# Designing a minibinder against a Shewanella thioesterase

The target was a PaaI family thioesterase from Shewanella. Its site combined a short helical stretch and adjoining loop near the N-terminus with a neighbouring surface of strands and loops.

Target sequence: MTGLQAMQAMMVGKIPPPTMSQTLPMALVKVETGMVVFEATADERHLNPMGGVHGGFAATVLDSATACAVHSALADNQSYATIDLQVKMVRPVPKGKLIFAQGELQNLSKSLAISHATLKDEQGKLLATATCSCLVKTHES

The starting design, an 80-residue minibinder: QRLLAGEELTPERYRRVARRLLRELERYPDNARAKRIHERMESFRKVLRDQGEDATPEMLRIRARIVAEAEDVLEELERQ

Backbone model:
């Protein structure tokens, strides 16, 4: 199963989502080679001490979007691991509202992938951005 | 108005319901919510066609959620 096929299978539920989704309500809603979209909604469990949505919620959704954009472009004998994730917070994430993370692959070489993602509200306003570096490993068999 | 009114969501029933919802969403080509759910439903259909429609419990939950979202969008648009 190629990375694209695996991401498509996860999107439709043929394979289970990561267990992180049990605590952070998010879903993969679009997959193409080198591009994915997640939707997510923060709730009462995801607040900072001031009552706003914790920055970690945004960071987790962006981590998934950047990593899955890489995964969607990998061959069936390749694996990856995120080695760097940089997130910039731009606007507060609204509690209880749909937000969308779009991840896009920027570069894929033999051992290194670079991707980025944006997190936006329903009106298209930018909430956060991320850049991501992944190590790519090819498995001989 | 609710197309799944408590009935079990078989692959055949999902295809029929999704086709109808897609047509209804196309009545609102300039609405961002309708466009987003239409895209999601089309992407889902493509994957099901290419990889098979055999339903796992997780696939059934996702199908139901997609249909409910589409129905919510259409209901909201009818109020406007």
């Amino acid at each position: 199963m190629t990375g694209l096929q695996a991401m498509q299978a996860m999107m439709v539920g043929k394979i289970p989502p990561p267990t992180m989704s049990q605590t952070l309500p998010m879903a993969l809603v679009k997959v193409e080679t080198g591009m994915v979209v997640f939707e997510a909604t923060a709730d009462e469990r995801h607040l900072n001490p001031m009552g706003g949505v914790h920055g970690g919620f945004a960071a987790t959704v962006l981590d998934s979007a950047t990593a899955c954009a890489v995964h969607s472009a990998l061959a069936d004998n390749q694996s990856y691991a995120t080695i760097d994730l940089q997130v910039k917070m731009v606007r507060p994430v609204p509690k209880g509202k749909l937000i969308f993370a779009q991840g896009e692959l920027q570069n894929l070489s033999k051992s290194l992938a670079i991707s980025h993602a944006t997190l936006k509200d329903e009106q298209g306003k930018l909430l956060a951005t991320a850049t991501c570096s992944c190590l790519v490993k090819t498995h001989e068999s | 108005q609710r197309l799944l009114a408590g009935e079990e969501l078989t692959p055949e029933r999902y295809r029929r319901v999704a086709r109808r919802l897609l047509r209804e969403l196309e009545r609102y080509p300039d609405n961002a919510r309708a466009k987003r759910i239409h895209e999601r439903m089309e992407s889902f259909r493509k994957v099901l066609r290419d990889q098979g429609e055999d339903a796992t419990p997780e696939m059934l939950r996702i199908r139901a959620r997609i249909v409910a979202e589409a129905e919510d969008v259409l209901e909201e648009l009818e109020r406007q």

All structures here were generated by models, and the effects on binding were predicted from those interfaces rather than measured.

At the start, the binder's second helix made most of the contacts. Its Phe44, Val47 and Leu48 gathered around target Val12, and its Gln51 hydrogen-bonded nearby. Binder Arg36, Glu39 and Arg40 formed salt bridges with target Glu122, Lys30 and Glu39, respectively. Each new design carried one mutation and was compared with the incumbent, the best design up to that point.

## The binder's N-terminus and the face toward the target helix

Q1S was predicted to be neutral. Neither glutamine nor serine at the binder's first position held a steady contact with the target. Elsewhere, binder Ile62 gained packing on target Val12 and binder Gln51 lost its backbone hydrogen bond to target Lys14, with no evident net effect. The starting design remained the incumbent.

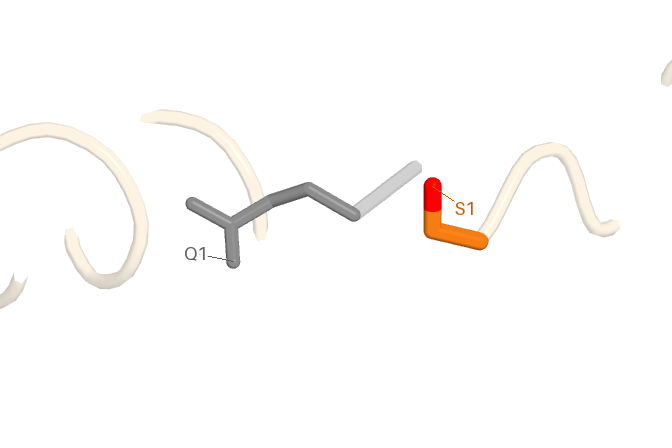
Close-up of Q1S, with the old side chain in gray and the new one in orange; target residues, blue in these views, are too distant to appear here. Throughout, dashed lines are the polar contacts of just the one model drawn; the text counts only contacts that most of the models share.

S43V was expected to hurt binding badly, and was dropped. Ser43, in the binder's second helix, had only grazed target Met11, Val29 and Lys30, yet with valine the complex could not be modelled confidently. Valine is larger, branched near the backbone and lacks a hydroxyl, so this spot may need something small or polar.

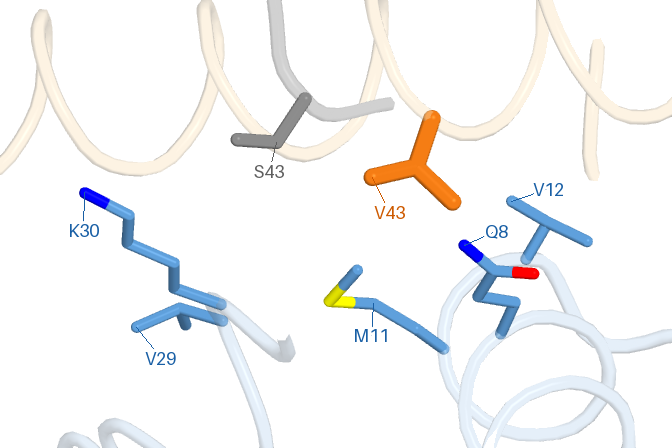
S43V with target Gln8, Met11, Val12, Val29 and Lys30.

The Q51L design was expected to be a much weaker binder. Near the end of the same helix, Gln51 had hydrogen-bonded to target Gln8 and the backbone of Gln5, while packing on Lys14 and bonding to it through its own backbone. Leucine, with no polar side-chain atoms, merely brushed target Val12. Binder Thr56 also lost its hydrogen bond to the backbone of target Gly13. The glutamine stayed.

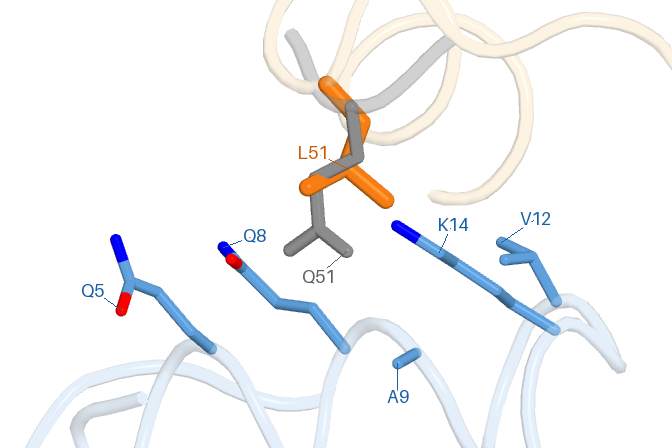
Q51L beside target Gln5, Gln8, Ala9, Val12 and Lys14.

In the loop that follows, G52Y was predicted to be deleterious and was not kept. Glycine had lightly touched target Lys14, whereas tyrosine found no stable contact, and binder Gln51 lost its bonds to target Gln5 and Gln8. Glycine permits backbone angles that other residues resist, so replacing it may have disturbed the turn that positioned its neighbour.

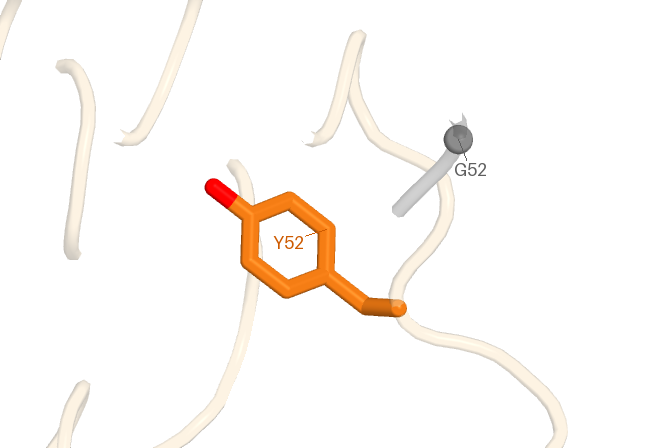
Close-up of G52Y, with no target residue near enough to be drawn.

F44W, back in the second helix, was predicted to be strongly deleterious. Phe44 had lain against target Met11 and Val12, but the tryptophan design had no reliable placement on the target. Both side chains are aromatic, which suggested that the larger indole did not fit this hydrophobic patch. Phenylalanine was retained.

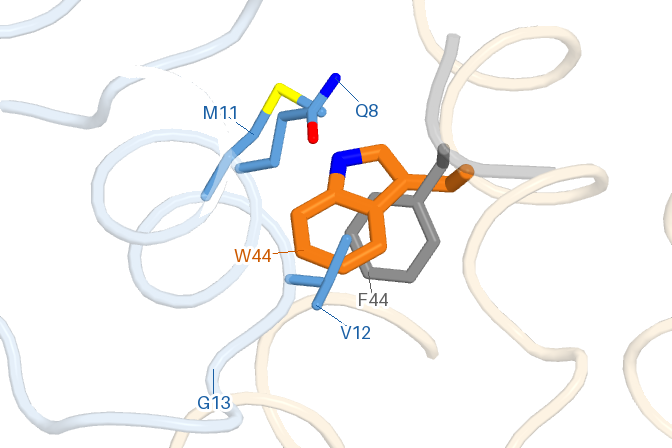
F44W with target Gln8, Met11, Val12 and Gly13.

With Q51G, the binder was expected to be far weaker, and the mutation was discarded. Glycine removed the side chain that had reached target Gln5, Gln8 and Lys14, and no convincing complex emerged. Glycine also tends to loosen helices, which may have added to the loss.

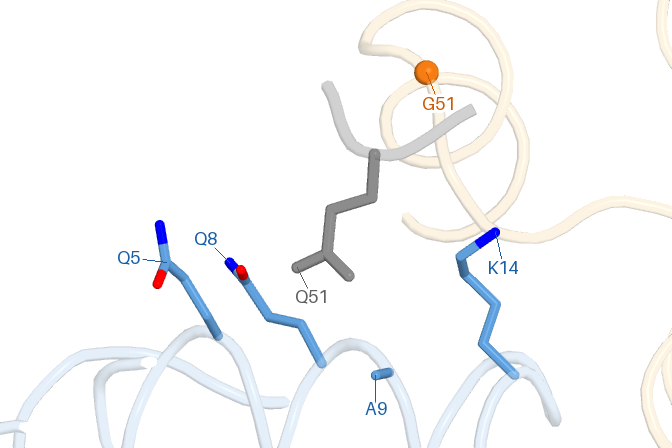
Q51G alongside target Gln5, Gln8, Ala9 and Lys14.

Q51N was likewise expected to hurt considerably. Asparagine keeps the amide but is one carbon shorter. Of the glutamine's contacts, only the backbone hydrogen bond to target Lys14 survived, although binder Ile62 gained packing on target Val12. Taken together, leucine, glycine and asparagine suggested that this pose needed both the amide and the reach of Gln51, which was kept.

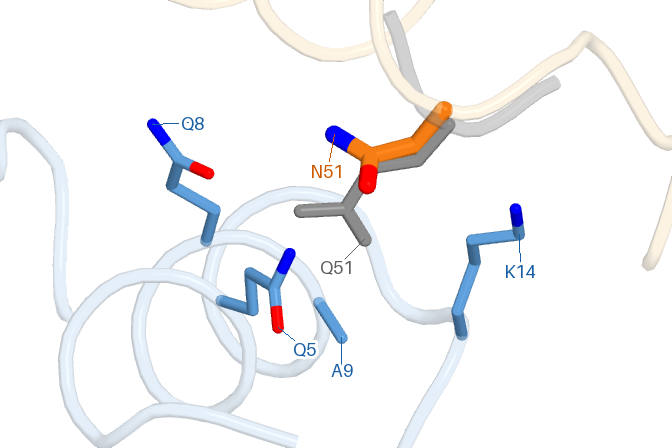
Q51N near target Gln5, Gln8, Ala9 and Lys14.

A55P was predicted to be beneficial and became the incumbent. Neither alanine nor proline at this binder loop position made lasting contact with the target. Binder Ile62 gained packing on target Val12, but it had also done so with Q1S and Q51N, so the contacts did not explain the gain. Proline restricts the backbone and may have steadied the loop between the second and third helices.

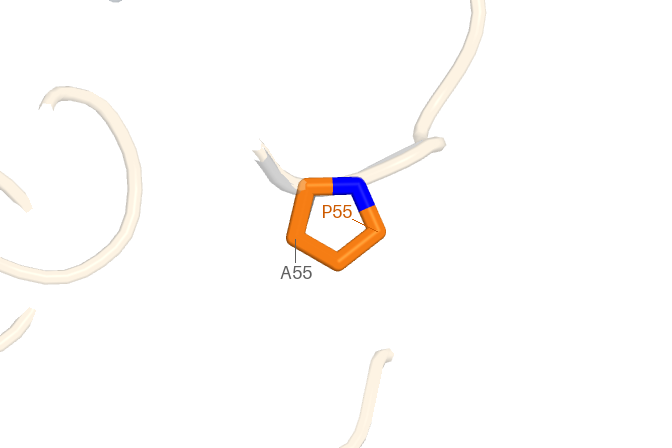
Close-up of A55P, where no target residue lies close enough to be shown.

Made on this new background, V47A was expected to give a much weaker binder. Val47, in the second helix, had packed against target Gln8 and Val12, and with alanine the binding pose became uncertain. Removing two methyl groups probably left a gap against the target helix, so valine stayed.

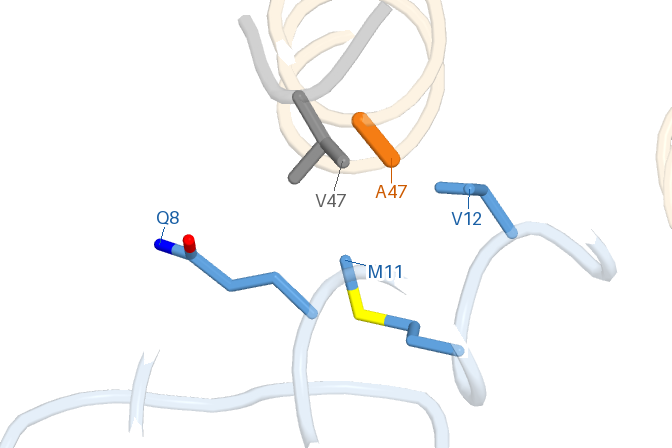
V47A with target Gln8, Met11 and Val12.

## The second helix over the target's strands, and the third helix

R40Y was predicted to be highly deleterious and was set aside. Binder Arg40 had packed on target Val29 and formed a salt bridge with target Glu39, both on strands. The tyrosine design could not be placed with confidence. A rigid, uncharged ring presumably could not replace a flexible chain ending in a positive charge.

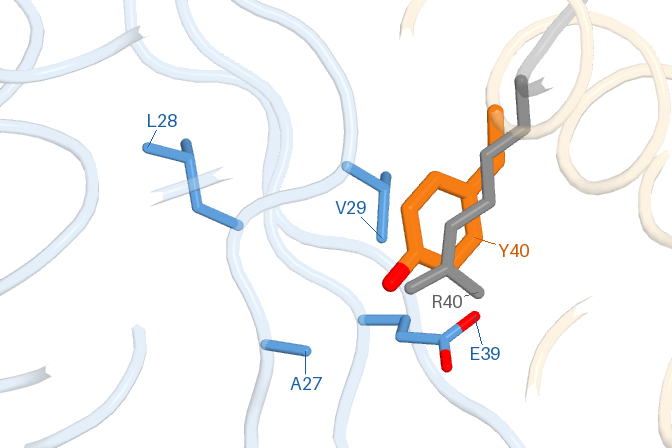
R40Y beside target Ala27, Leu28, Val29 and Glu39.

A32L was expected to help, and it joined A55P in the incumbent. Ala32, at the start of the second helix, had made no steady target contact. Leucine packed on target Phe100, Lys120 and Gly124, and its backbone hydrogen-bonded to that of Glu122. The longer nonpolar side chain plausibly suited the aromatic ring and the hydrocarbon part of the lysine.

The pose also shifted. Binder Arg33 gained packing on target Phe100 and Glu122, along with a backbone-to-backbone hydrogen bond to the latter. At the helix's other end, binder Leu48 left target Val12, and binder Gln51 lost its bonds to target Gln5 and Gln8. The new contacts apparently outweighed those given up.

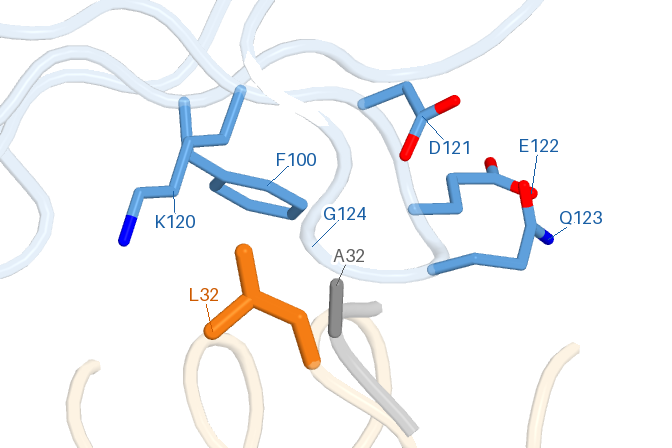
A32L with target Phe100 and the stretch from Lys120 to Gly124.

In the third helix, I62T was predicted to be deleterious and was not adopted. In the shifted pose, Ile62 had only skimmed target Met11, Val12 and Gly13, whereas threonine packed on Val12. Binder Ser43 gained a hydrogen bond to the backbone of target Val29, while it and binder Glu39 lost packing on target Lys30. These mixed changes gave no clear explanation, though a smaller, polar residue may have supported the binder's helices less well.

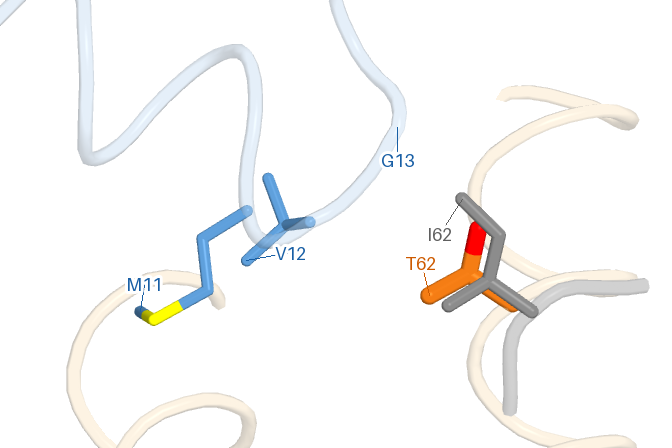
I62T near target Met11, Val12 and Gly13.

## The face toward target Phe100 and Glu39

The R36M design was expected to bind far more weakly. Binder Arg36 had packed on target Val37 and Phe100 and hydrogen-bonded to Gln102, despite lying near the like charge of Lys30. Methionine kept the packing and removed that repulsion, but lost the hydrogen bond. Binder Leu32 also lost its contacts with target Lys120 and Gly124 and its backbone bond to Glu122, though it now packed on that glutamate. Hydrophobic length alone seemed insufficient, and arginine was retained.

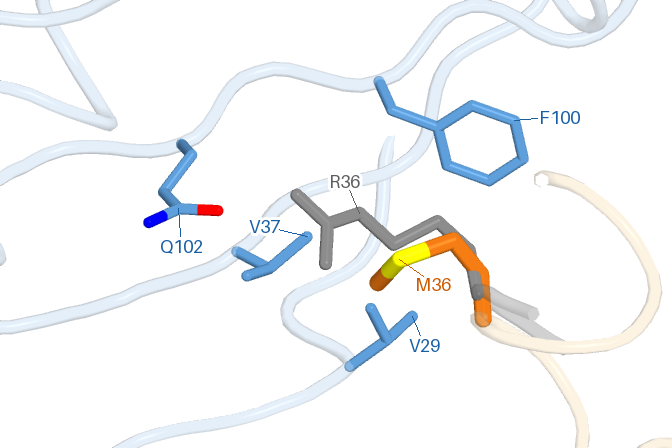
R36M with target Val29, Val37, Phe100 and Gln102.

One helical turn earlier, R33N was expected to hurt severely. Binder Arg33 had packed on target Leu98, Phe100 and Glu122, holding the glutamate by both a salt bridge and a backbone hydrogen bond. The short, neutral asparagine scarcely reached Glu122. Binder Arg36 picked up a bond to that residue's backbone, but binder Leu32 lost its own, along with its packing on target Phe100 and Lys120. The mutation was rejected.

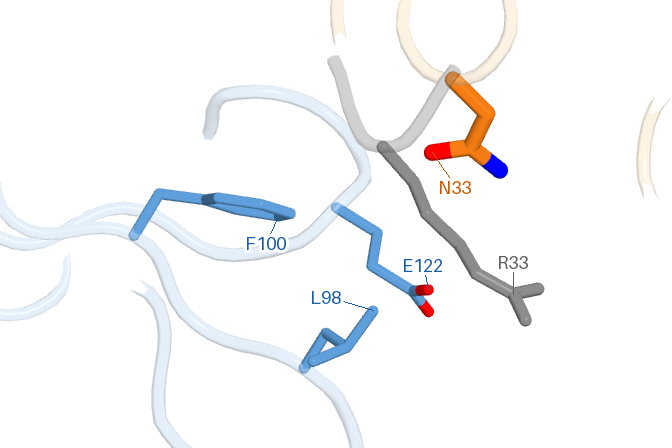
R33N beside target Leu98, Phe100 and Glu122.

R36V was predicted to be deleterious, though less so than methionine at that position. Valine still packed on target Phe100 but reached neither Val37 nor Gln102, and binder Arg33 lost its salt bridge with target Glu122. The contacts did not clearly show why the shorter residue cost less, although Leu32 kept its hold this time. The incumbent stood.

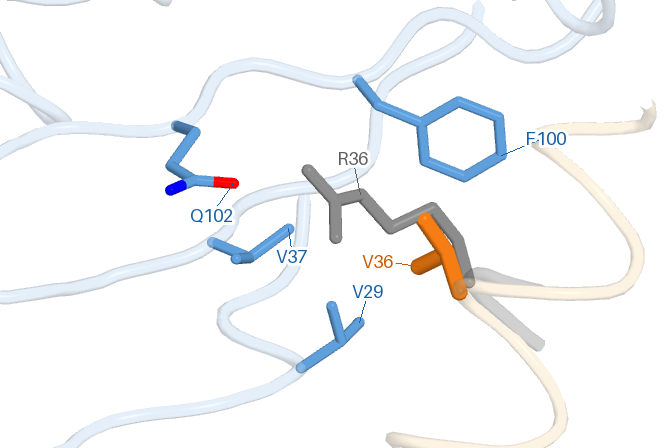
R36V with target Val29, Val37, Phe100 and Gln102.

R40L was expected to produce a far weaker binder and was discarded. Arg40 had rested on target Val29 and Glu39 while pairing with the glutamate's charge, and the leucine design yielded no dependable pose. Since neither an aromatic nor an aliphatic replacement served, the long reach and positive charge were probably what this position needed.

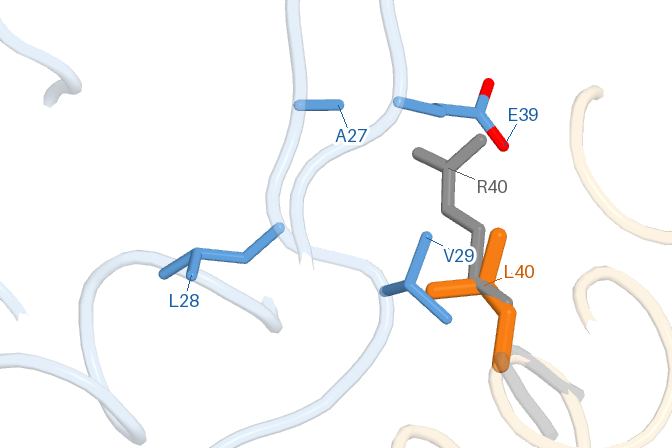
R40L alongside target Ala27, Leu28, Val29 and Glu39.

For L32F, the predicted effect was neutral, so leucine stayed. Phenylalanine kept the packing on target Phe100, Lys120 and Gly124 and extended it to Glu122 and Gln123. However, the backbone hydrogen bond from this position to Glu122 disappeared, as did binder Arg33's packing on target Phe100. The site seemed to accept either large hydrophobic residue, with no advantage from the extra bulk.

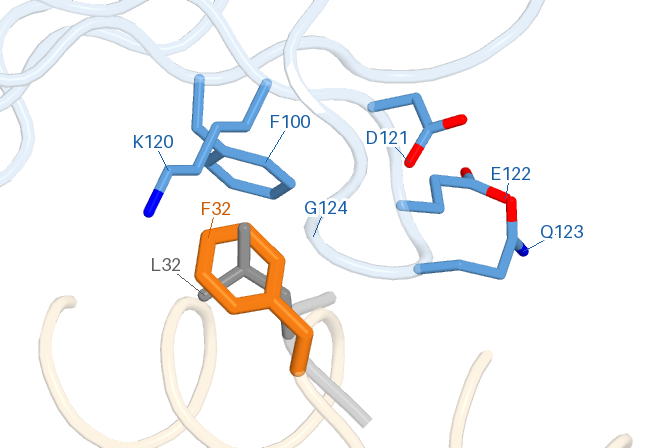
L32F with target Phe100 and the stretch from Lys120 to Gly124.

R33G was predicted to be strongly deleterious and was not carried forward. Glycine retained none of the arginine's contacts with target Leu98, Phe100 and Glu122. Binder Arg36 formed hydrogen bonds to the backbones of target Asp121 and Glu122, but binder Leu32 again came away from target Phe100, Lys120 and the Glu122 backbone. As with asparagine, the result suggested that Arg33 both gripped the target and kept its neighbour seated.

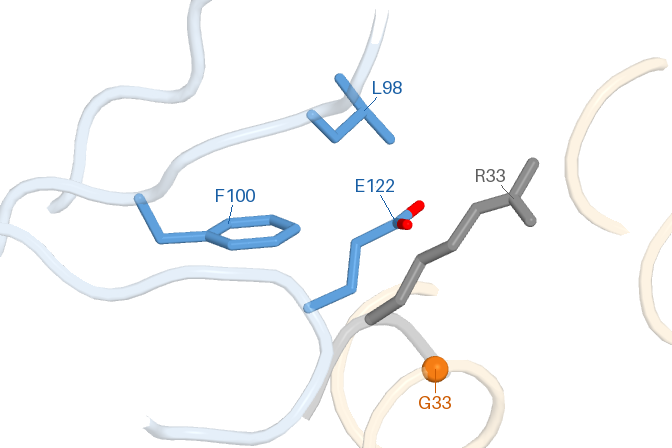
R33G near target Leu98, Phe100 and Glu122.

R36H was expected to hurt greatly, leaving the incumbent unchanged. Histidine packed on target Phe100 but missed Val37 and Gln102. Binder Arg33 lost its salt bridge and backbone bond to target Glu122, and binder Leu32 traded packing on target Gly124 for Glu122. Methionine, valine and histidine had all lost the Gln102 bond and disturbed neighbouring contacts, pointing to a need for a long side chain with a hydrogen-bonding tip.

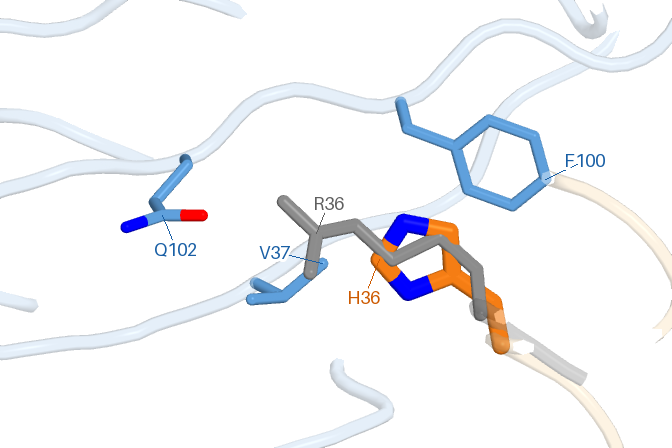
R36H with target Val37, Phe100 and Gln102.

## What the target wanted from a binder

The best design carried A32L/A55P. Its interface was modelled with confidence, and it was expected to be a much stronger binder than the starting design.

Final sequence: QRLLAGEELTPERYRRVARRLLRELERYPDNLRAKRIHERMESFRKVLRDQGEDPTPEMLRIRARIVAEAEDVLEELERQ

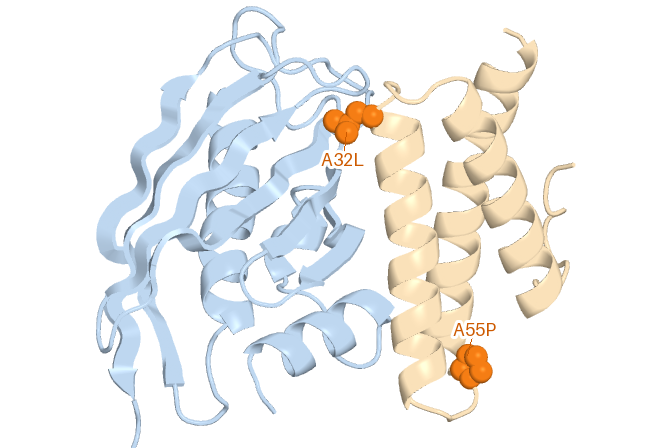
The whole final complex, with the target in pale blue, the binder in pale orange and the side chains that differ from the start as orange spheres.

The predictions favored an interface carried by the binder's second helix. Over target Phe100 and the Glu122 loop, they favored a large hydrophobic residue at binder position 32, with leucine and phenylalanine about equal. They also favored three arginines, each combining packing with a polar contact: Arg33 to target Glu122, Arg36 to target Gln102 and Arg40 to target Glu39. Every replacement tried at these three was expected to hurt, even where it removed a nearby like charge.

Against target Met11 and Val12, the predictions favored a close fit, with a small serine at binder position 43, phenylalanine at 44 and valine at 47. Adding bulk at 43 or 44, or trimming 47, was disfavored. Gln51 was preferred to its alternatives, although it was tested only before the pose shifted and its hydrogen bonds were lost. At the margins, the predictions favored glycine over tyrosine at 52, proline over alanine at 55 and isoleucine over threonine at 62, so even binder residues with little direct contact called for care.